The target was a cupin 2 conserved barrel domain protein from Dethiosulfovibrio, possibly a single domain of the full protein.

Target sequence: MKDLFVDYSGVRPRLDNGDMVQKVLARGGKLMLAETAFPKKGAVLPDHSHDHEQVTYMVKGRLLFSVEGVRREIGPGDSVYIPANAVHGARVLEDGTVAVDAFTPQREDFLE

Starting minibinder of 71 residues: QEPSINMIFYIVLIYPVRKAARRGELTPEVVARMLAGYSPEQQRQLLEMIRRGLRRNGYRRALRELFGEER

Computed backbone of the complex, before any changes:
Amino acid sequence: MKDLFVDYSGVRPRLDNGDMVQKVLARGGKLMLAETAFPKKGAVLPDHSHDHEQVTYMVKGRLLFSVEGVRREIGPGDSVYIPANAVHGARVLEDGTVAVDAFTPQREDFLE
Amino acid sequence: QEPSINMIFYIVLIYPVRKAARRGELTPEVVARMLAGYSPEQQRQLLEMIRRGLRRNGYRRALRELFGEER
């Protein structure tokens, strides 16, 4: 059974690769919310794409975000829409940057 | 600035690699195309990371076809 309510204190990272810490939050078949924290500025999220549509919301810190070649600095409260299969990437501009991503459909690859 | 090897693997490669492996479509030719833009040192490191991920997830056929693993 899928948990409807996710207590953040009980969430363990799905990925901690030294450059980022990623946690899967609330999810269902058509939606997933994930949190990504970047401890150090200068980390580079290289350009990539996936079938999922994505919305990114900035909780803390600052990213130089790129979607299909359009680049914008985003900070707390800002959001970005990434269409399906759009090439996107980012550069971390501040230590301790945190963003939340919503995906549709859910990222099944984050559950493996 | 250059992304780290960890960012390349976890941001760029893991999704298409797992998708192809699940479908039985992760061939040497497909992997070669995925890695073509990286330096020889990066390719070696990324290939080992792919190998470890396939082993962890039990993709025995892909391991045999890509890496010559016997079991």

The site took in the target's R14–M20 stretch, the strand and loop from G42 to H52, R91, and the C-terminal segment R107–E112. The binder met it through its N-terminal loop and helix 1. All structures and changes in binding came from computation, not measurement. Each variant was built on and compared with the incumbent, the best design up to that point.

The first variant was E2D/R18K. Binder E2 grazed target V44, while R18, in helix 1, formed a salt bridge with target E112 and a hydrogen bond to the D109 backbone. With these substitutions, the target was predicted to find the binder an essentially unchanged partner. K18 kept the salt bridge and lost the backbone bond, but also escaped the like charge of target R14, perhaps an even trade. D2 stayed peripheral, and neither substitution was kept.

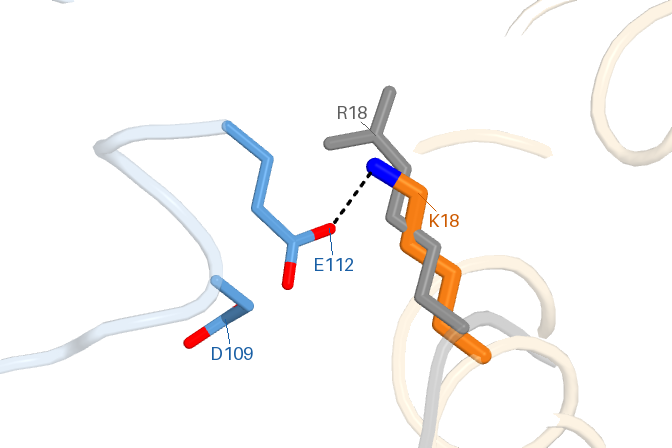
R18K near target D109 and E112, with the old side chain gray, the new one orange and target residues blue. Here and below, any dashes link polar atoms that lie close in one sampled model; the text follows the consensus of the predictions, so the two can differ.

In N6E/G53Y, binder N6 in helix 1 had hydrogen-bonded to the backbone of target N17, and G53 in helix 3 had no lasting contact. Here the pair raised predicted binding and became the incumbent. E6 lay against N17 without the bond, while Y53 hydrogen-bonded to target E112, although binder R22 lost its salt bridge there. The tyrosine's reach may have helped, but this variant did not separate the substitutions.

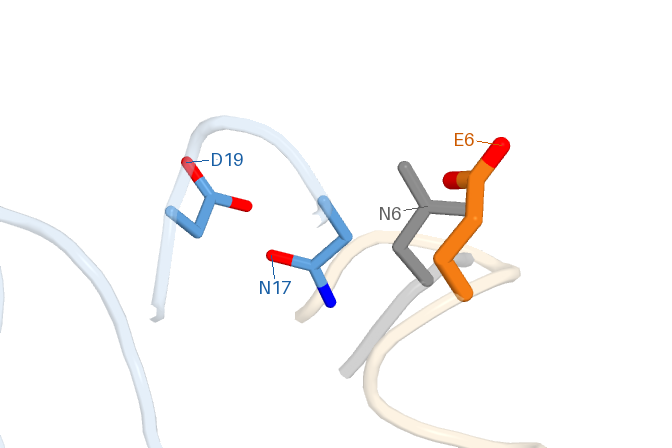
N6E beside target N17 and D19.

I11E/V12P altered the middle of helix 1, where binder I11 nestled among target M20, L45, P46 and H48, and V12 touched P46. Should the pair be adopted, the models indicated, the target would be held far more weakly. E11 hydrogen-bonded to H48 but gave up the other contacts, while P12 still met P46. A charge in a largely nonpolar patch and a helix-disrupting proline were both plausible causes.

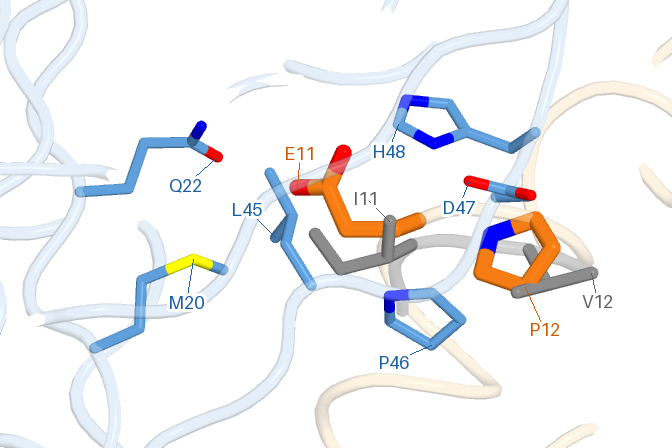
I11E/V12P with target M20, Q22 and L45–H48.

I14Q replaced a helix 1 isoleucine that only brushed target R14 and D109. Assessed against the target, it gave a gain in predicted affinity and was carried forward. Q14 hydrogen-bonded to target R14 and the D109 backbone. An amide can both donate and accept hydrogen bonds, which probably suited these polar neighbors better than a hydrocarbon did.

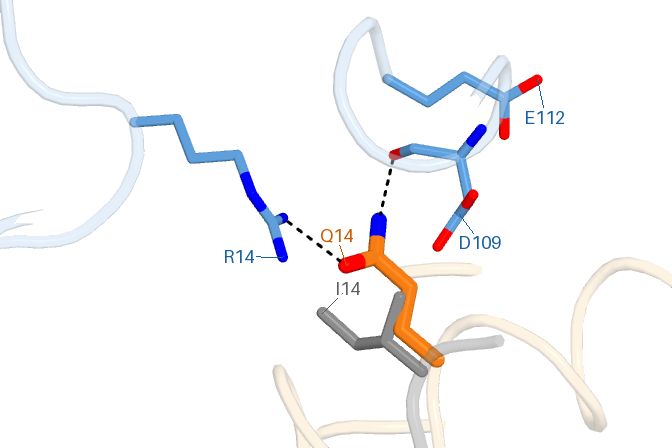
I14Q with target R14, D109 and E112.

R18S shortened a binder arginine that lay along target E108 and D109 and paired with E112. In the models, the target found this binder much the same partner, and the incumbent stayed. S18 hydrogen-bonded to E112, while binder R22 regained its salt bridge and Y53 and Y59 settled against the same glutamate, possibly compensating.

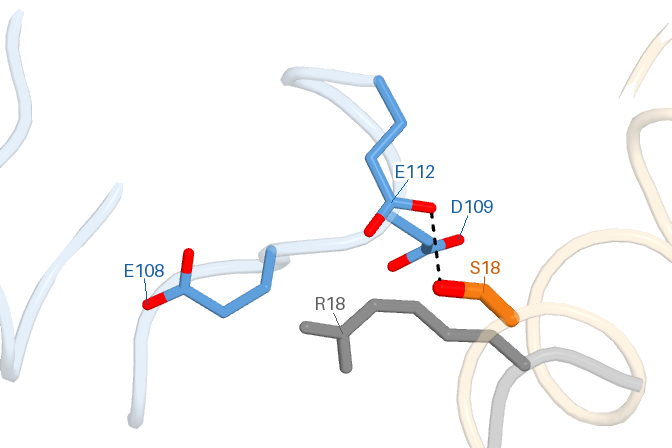
R18S with target E108, D109 and E112.

Y53E/Y59H exchanged the binder tyrosines in helix 3 and a nearby loop, both hydrogen-bonded to target E112. Here the substitutions lowered computed binding. Neither new residue held a target contact, and binder Q14 lost its bond to the D109 backbone. Histidine may have been too short, and glutamate was probably repelled by E112, though their shares could not be separated.

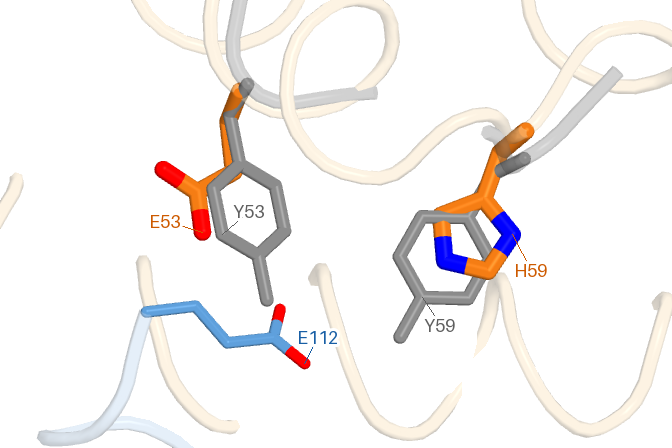
Y53E/Y59H near target E112.

Q14K changed the binder glutamine that linked target R14 to the D109 backbone. Were it adopted, the target was expected to be held about equally tightly, so Q14 remained. K14 bonded to the backbones of D109 and E112, a benefit perhaps offset by its positive charge near target R14.

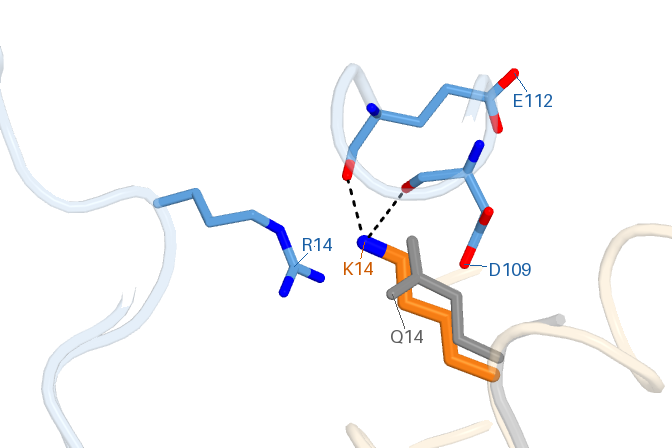
Q14K with target R14, D109 and E112.

P3I replaced a proline in the binder's N-terminal loop that rested on target P46. The comparison showed no clear change in predicted affinity. I3 also reached target V44, while binder Q1 left target G42. The added nonpolar contact apparently counted for little, and it was not retained.

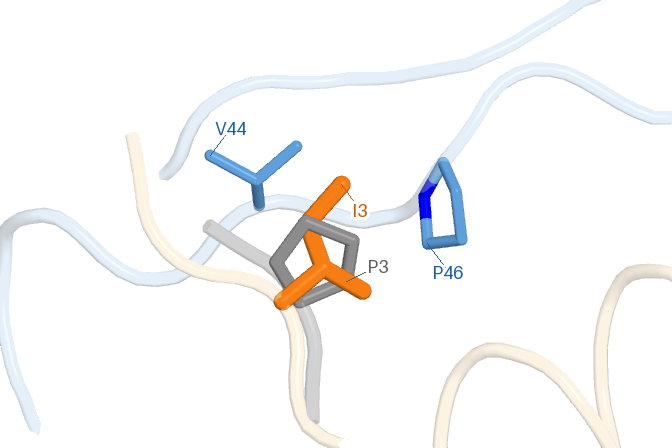
P3I beside target V44 and P46.

Q1T altered the binder's first residue, which lay against target G42. With threonine engineered in, the target was predicted to meet an equivalent partner. T1 only skimmed G42 and V44, suggesting that this terminal contact contributed little, and Q1 stayed.

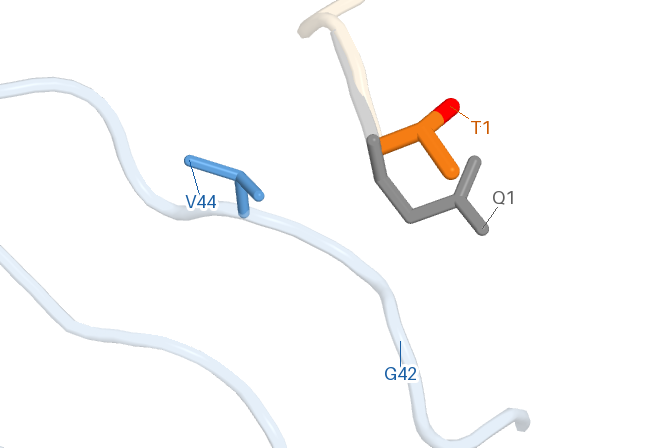
Q1T near target G42 and V44.

P3V returned to the binder proline lying on target P46. Here valine kept modelled binding about steady and was set aside. Like isoleucine, it touched both target V44 and P46, again suggesting little reward for extra nonpolar contact at this edge.

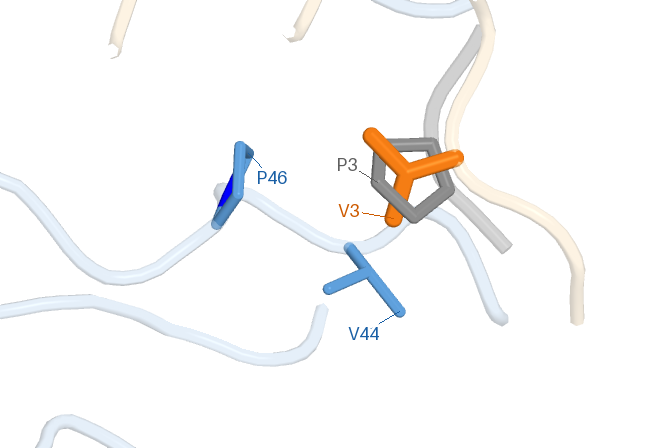
P3V beside target V44 and P46.

Q14V/R18Q changed both the binder glutamine bonded to target R14 and D109 and the arginine paired with target E112. With the pair in place, the target was predicted to be held more weakly. V14 scarcely reached D109, and Q18 traded the salt bridge for a hydrogen bond. Since serine had been tolerated at 18, the lost hydrogen bonds at 14 were the likelier cause.

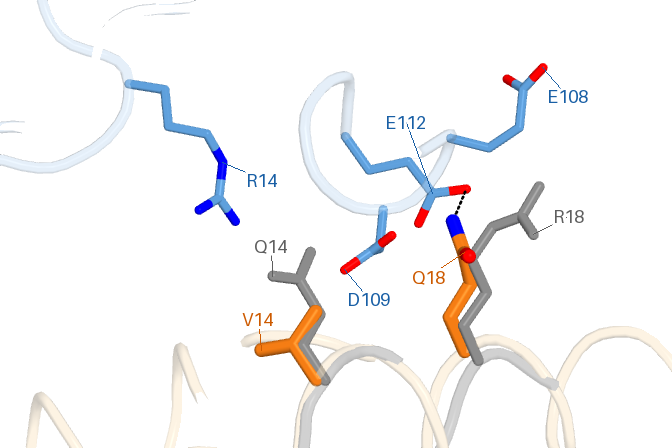
Q14V/R18Q with target R14, E108, D109 and E112.

Y10D/R18S combined replacement of helix 1's Y10, which leaned on target L15, with renewed removal of the arginine paired with target E112. The result was a gain in computed affinity and a new incumbent. D10 kept the L15 contact and hydrogen-bonded to target N17, while S18 bonded to E112. Binder S4 and Q14 also gained bonds to target D19 and D109, respectively. Because R18S alone had been neutral, the gain probably came from Y10D, by itself or in concert with the serine.

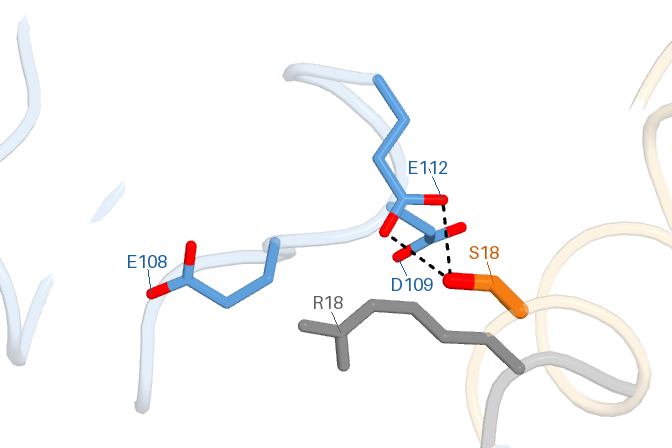
R18S shown with target E108, D109 and E112.

In E2M/R22K, binder E2 had been at the fringe of target V44, and R22 in helix 1 had formed a salt bridge with target E112. The target was expected to find this variant a comparable partner, and it was not taken up. M2 remained marginal and K22 preserved the bridge, so either cation seemed adequate.

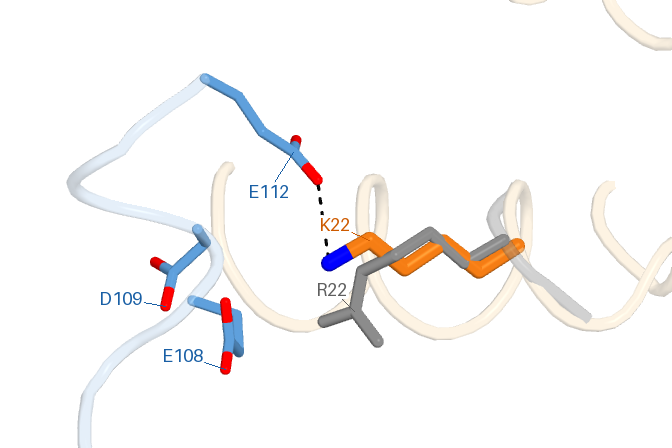
R22K near target E108, D109 and E112.

D10N/Y15R altered binder D10, which met target L15 and N17, and Y15, which lay against target H50, H52 and D109 and hydrogen-bonded to D51. Here predicted binding fell sharply. N10 retained the aspartate's contacts. R15 bonded to the target S49 backbone but lost H52 and D51 and approached the like charge of R107, while binder Q14 lost its hydrogen bonds. This implicated removal of the aromatic ring, without isolating it.

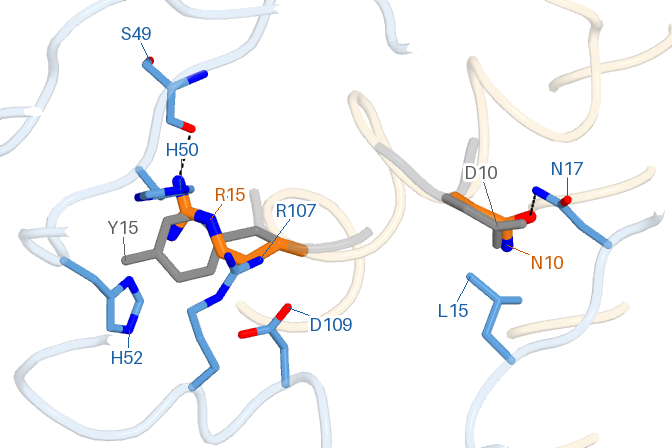
D10N/Y15R with target L15, N17, S49, H50, H52, R107 and D109.

K19F/R22K changed the helix 1 residues that formed salt bridges with target D51 and E112, respectively. Should it be adopted, the target would be held about as tightly, according to the prediction, so the incumbent stood. K22 kept its bridge, whereas F19 hardly met D51. The D51 pairing thus appeared dispensable, perhaps because water competes for such charges.

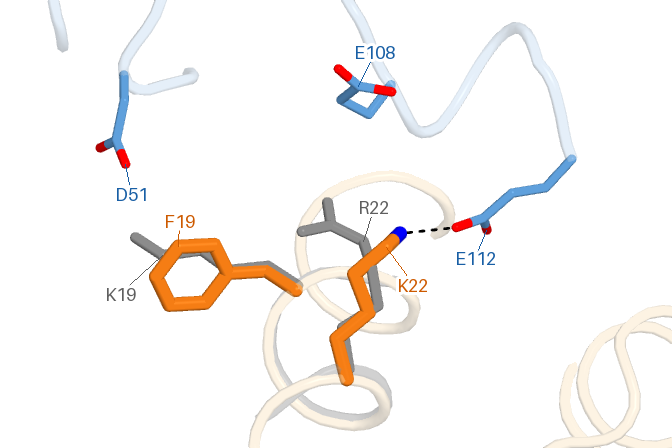
K19F/R22K with target D51, E108 and E112.

M7I/R22V replaced helix 1's M7, which fitted against target D19, M20, L45 and P46, and the arginine bridging to target E112. Against the target, this variant showed a large loss in predicted affinity. I7 touched N17, M20 and P46 but left D19 and L45, and binder S4 lost its bond to D19. V22 was almost out of reach of E112. A poorer fit of the branched side chain, the missing charge, or both could have been responsible.

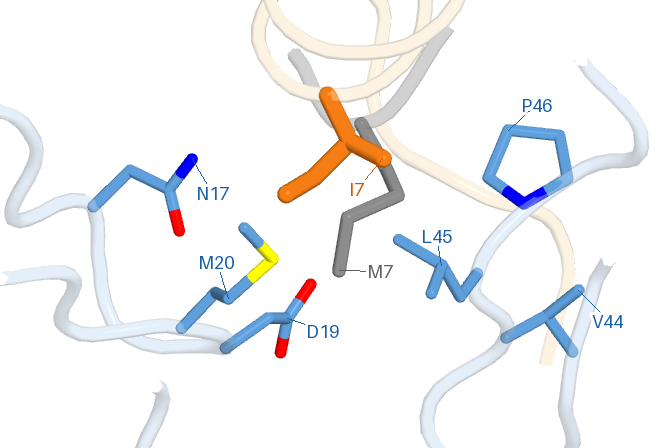
M7I with target N17, D19, M20 and V44–P46.

E6N restored the binder's original residue where E6 lay against target N17. With this reversion, the target was predicted to find a similar partner, and E6 was retained. N6 recovered the bond to the N17 backbone, while binder M7 lost contact with target P46. This indifference suggested that G53Y had supplied the earlier gain from N6E/G53Y, although the background had since changed.

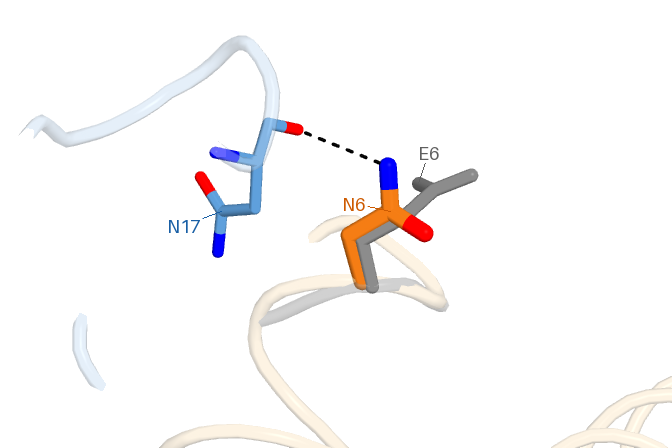
E6N beside target N17.

Q1D changed the terminal binder residue, by then only loosely associated with target G42, V44 and R91. Here the substitution left computed binding about level and was not kept. D1 formed a salt bridge with R91, possibly worth little at a mobile chain end.

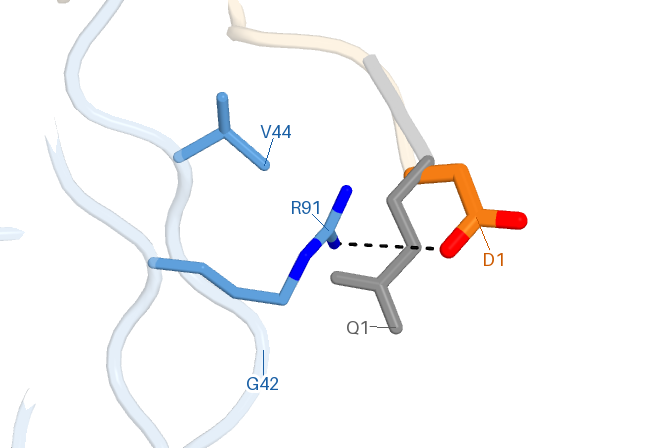
Q1D near target G42, V44 and R91.

P3L/Q14N altered binder P3, resting on target V44 and P46, and Q14, hydrogen-bonded to target R14 and to both the side chain and backbone of D109. Were the pair adopted, the target was predicted to be held much more weakly. L3 kept the proline's contacts, but N14 bonded only to the D109 side chain. As other aliphatic residues had been tolerated at 3, the shorter amide was the likelier cause.

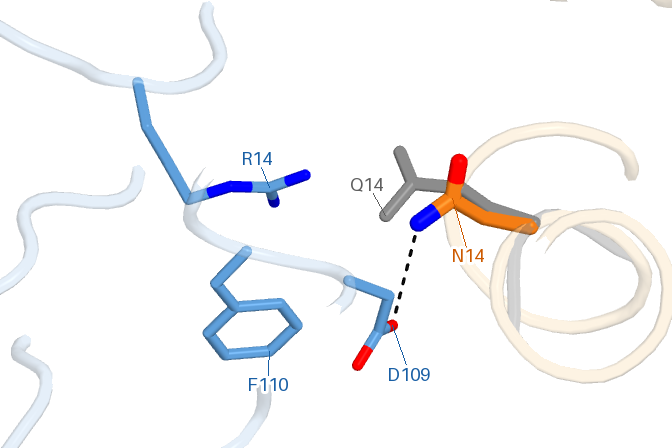
Q14N with target R14, D109 and F110.

The best design overall carried N6E/Y10D/I14Q/R18S/G53Y. Its modelled interface was a confident one, and its predicted binding was far better than that of the starting design.

Final sequence: QEPSIEMIFDIVLQYPVSKAARRGELTPEVVARMLAGYSPEQQRQLLEMIRRYLRRNGYRRALRELFGEER

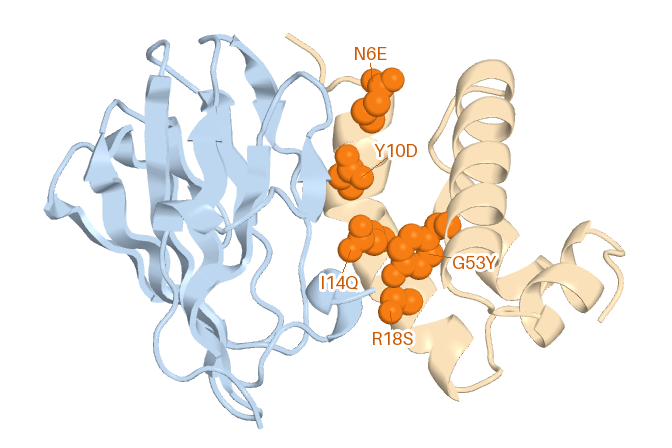
The final complex, with the target pale blue, the binder pale orange and side chains differing from the start as orange spheres.

The predictions favored a helix 1 with nonpolar M7, I11 and V12 over the target's M20, L45 and P46 patch, and aromatic Y15 against target H50–H52 and D109, although each was changed only as part of a pair. Around this core they favored hydrogen bonding: a long polar side chain at binder position 14, glutamine or lysine, to reach the target D109 backbone; a small polar residue such as aspartate at 10, facing target N17; and tyrosines at 53 and 59 with a cation at 22 around target E112. Binder positions 1–3, 6, 18 and 19 appeared tolerant, and extra contacts at the N-terminus brought no clear benefit. The predictions argued against variants with charge or proline at 11 and 12, branching at 7, arginine at 15, short or nonpolar residues at 14, or an acidic residue at 53 beside target E112.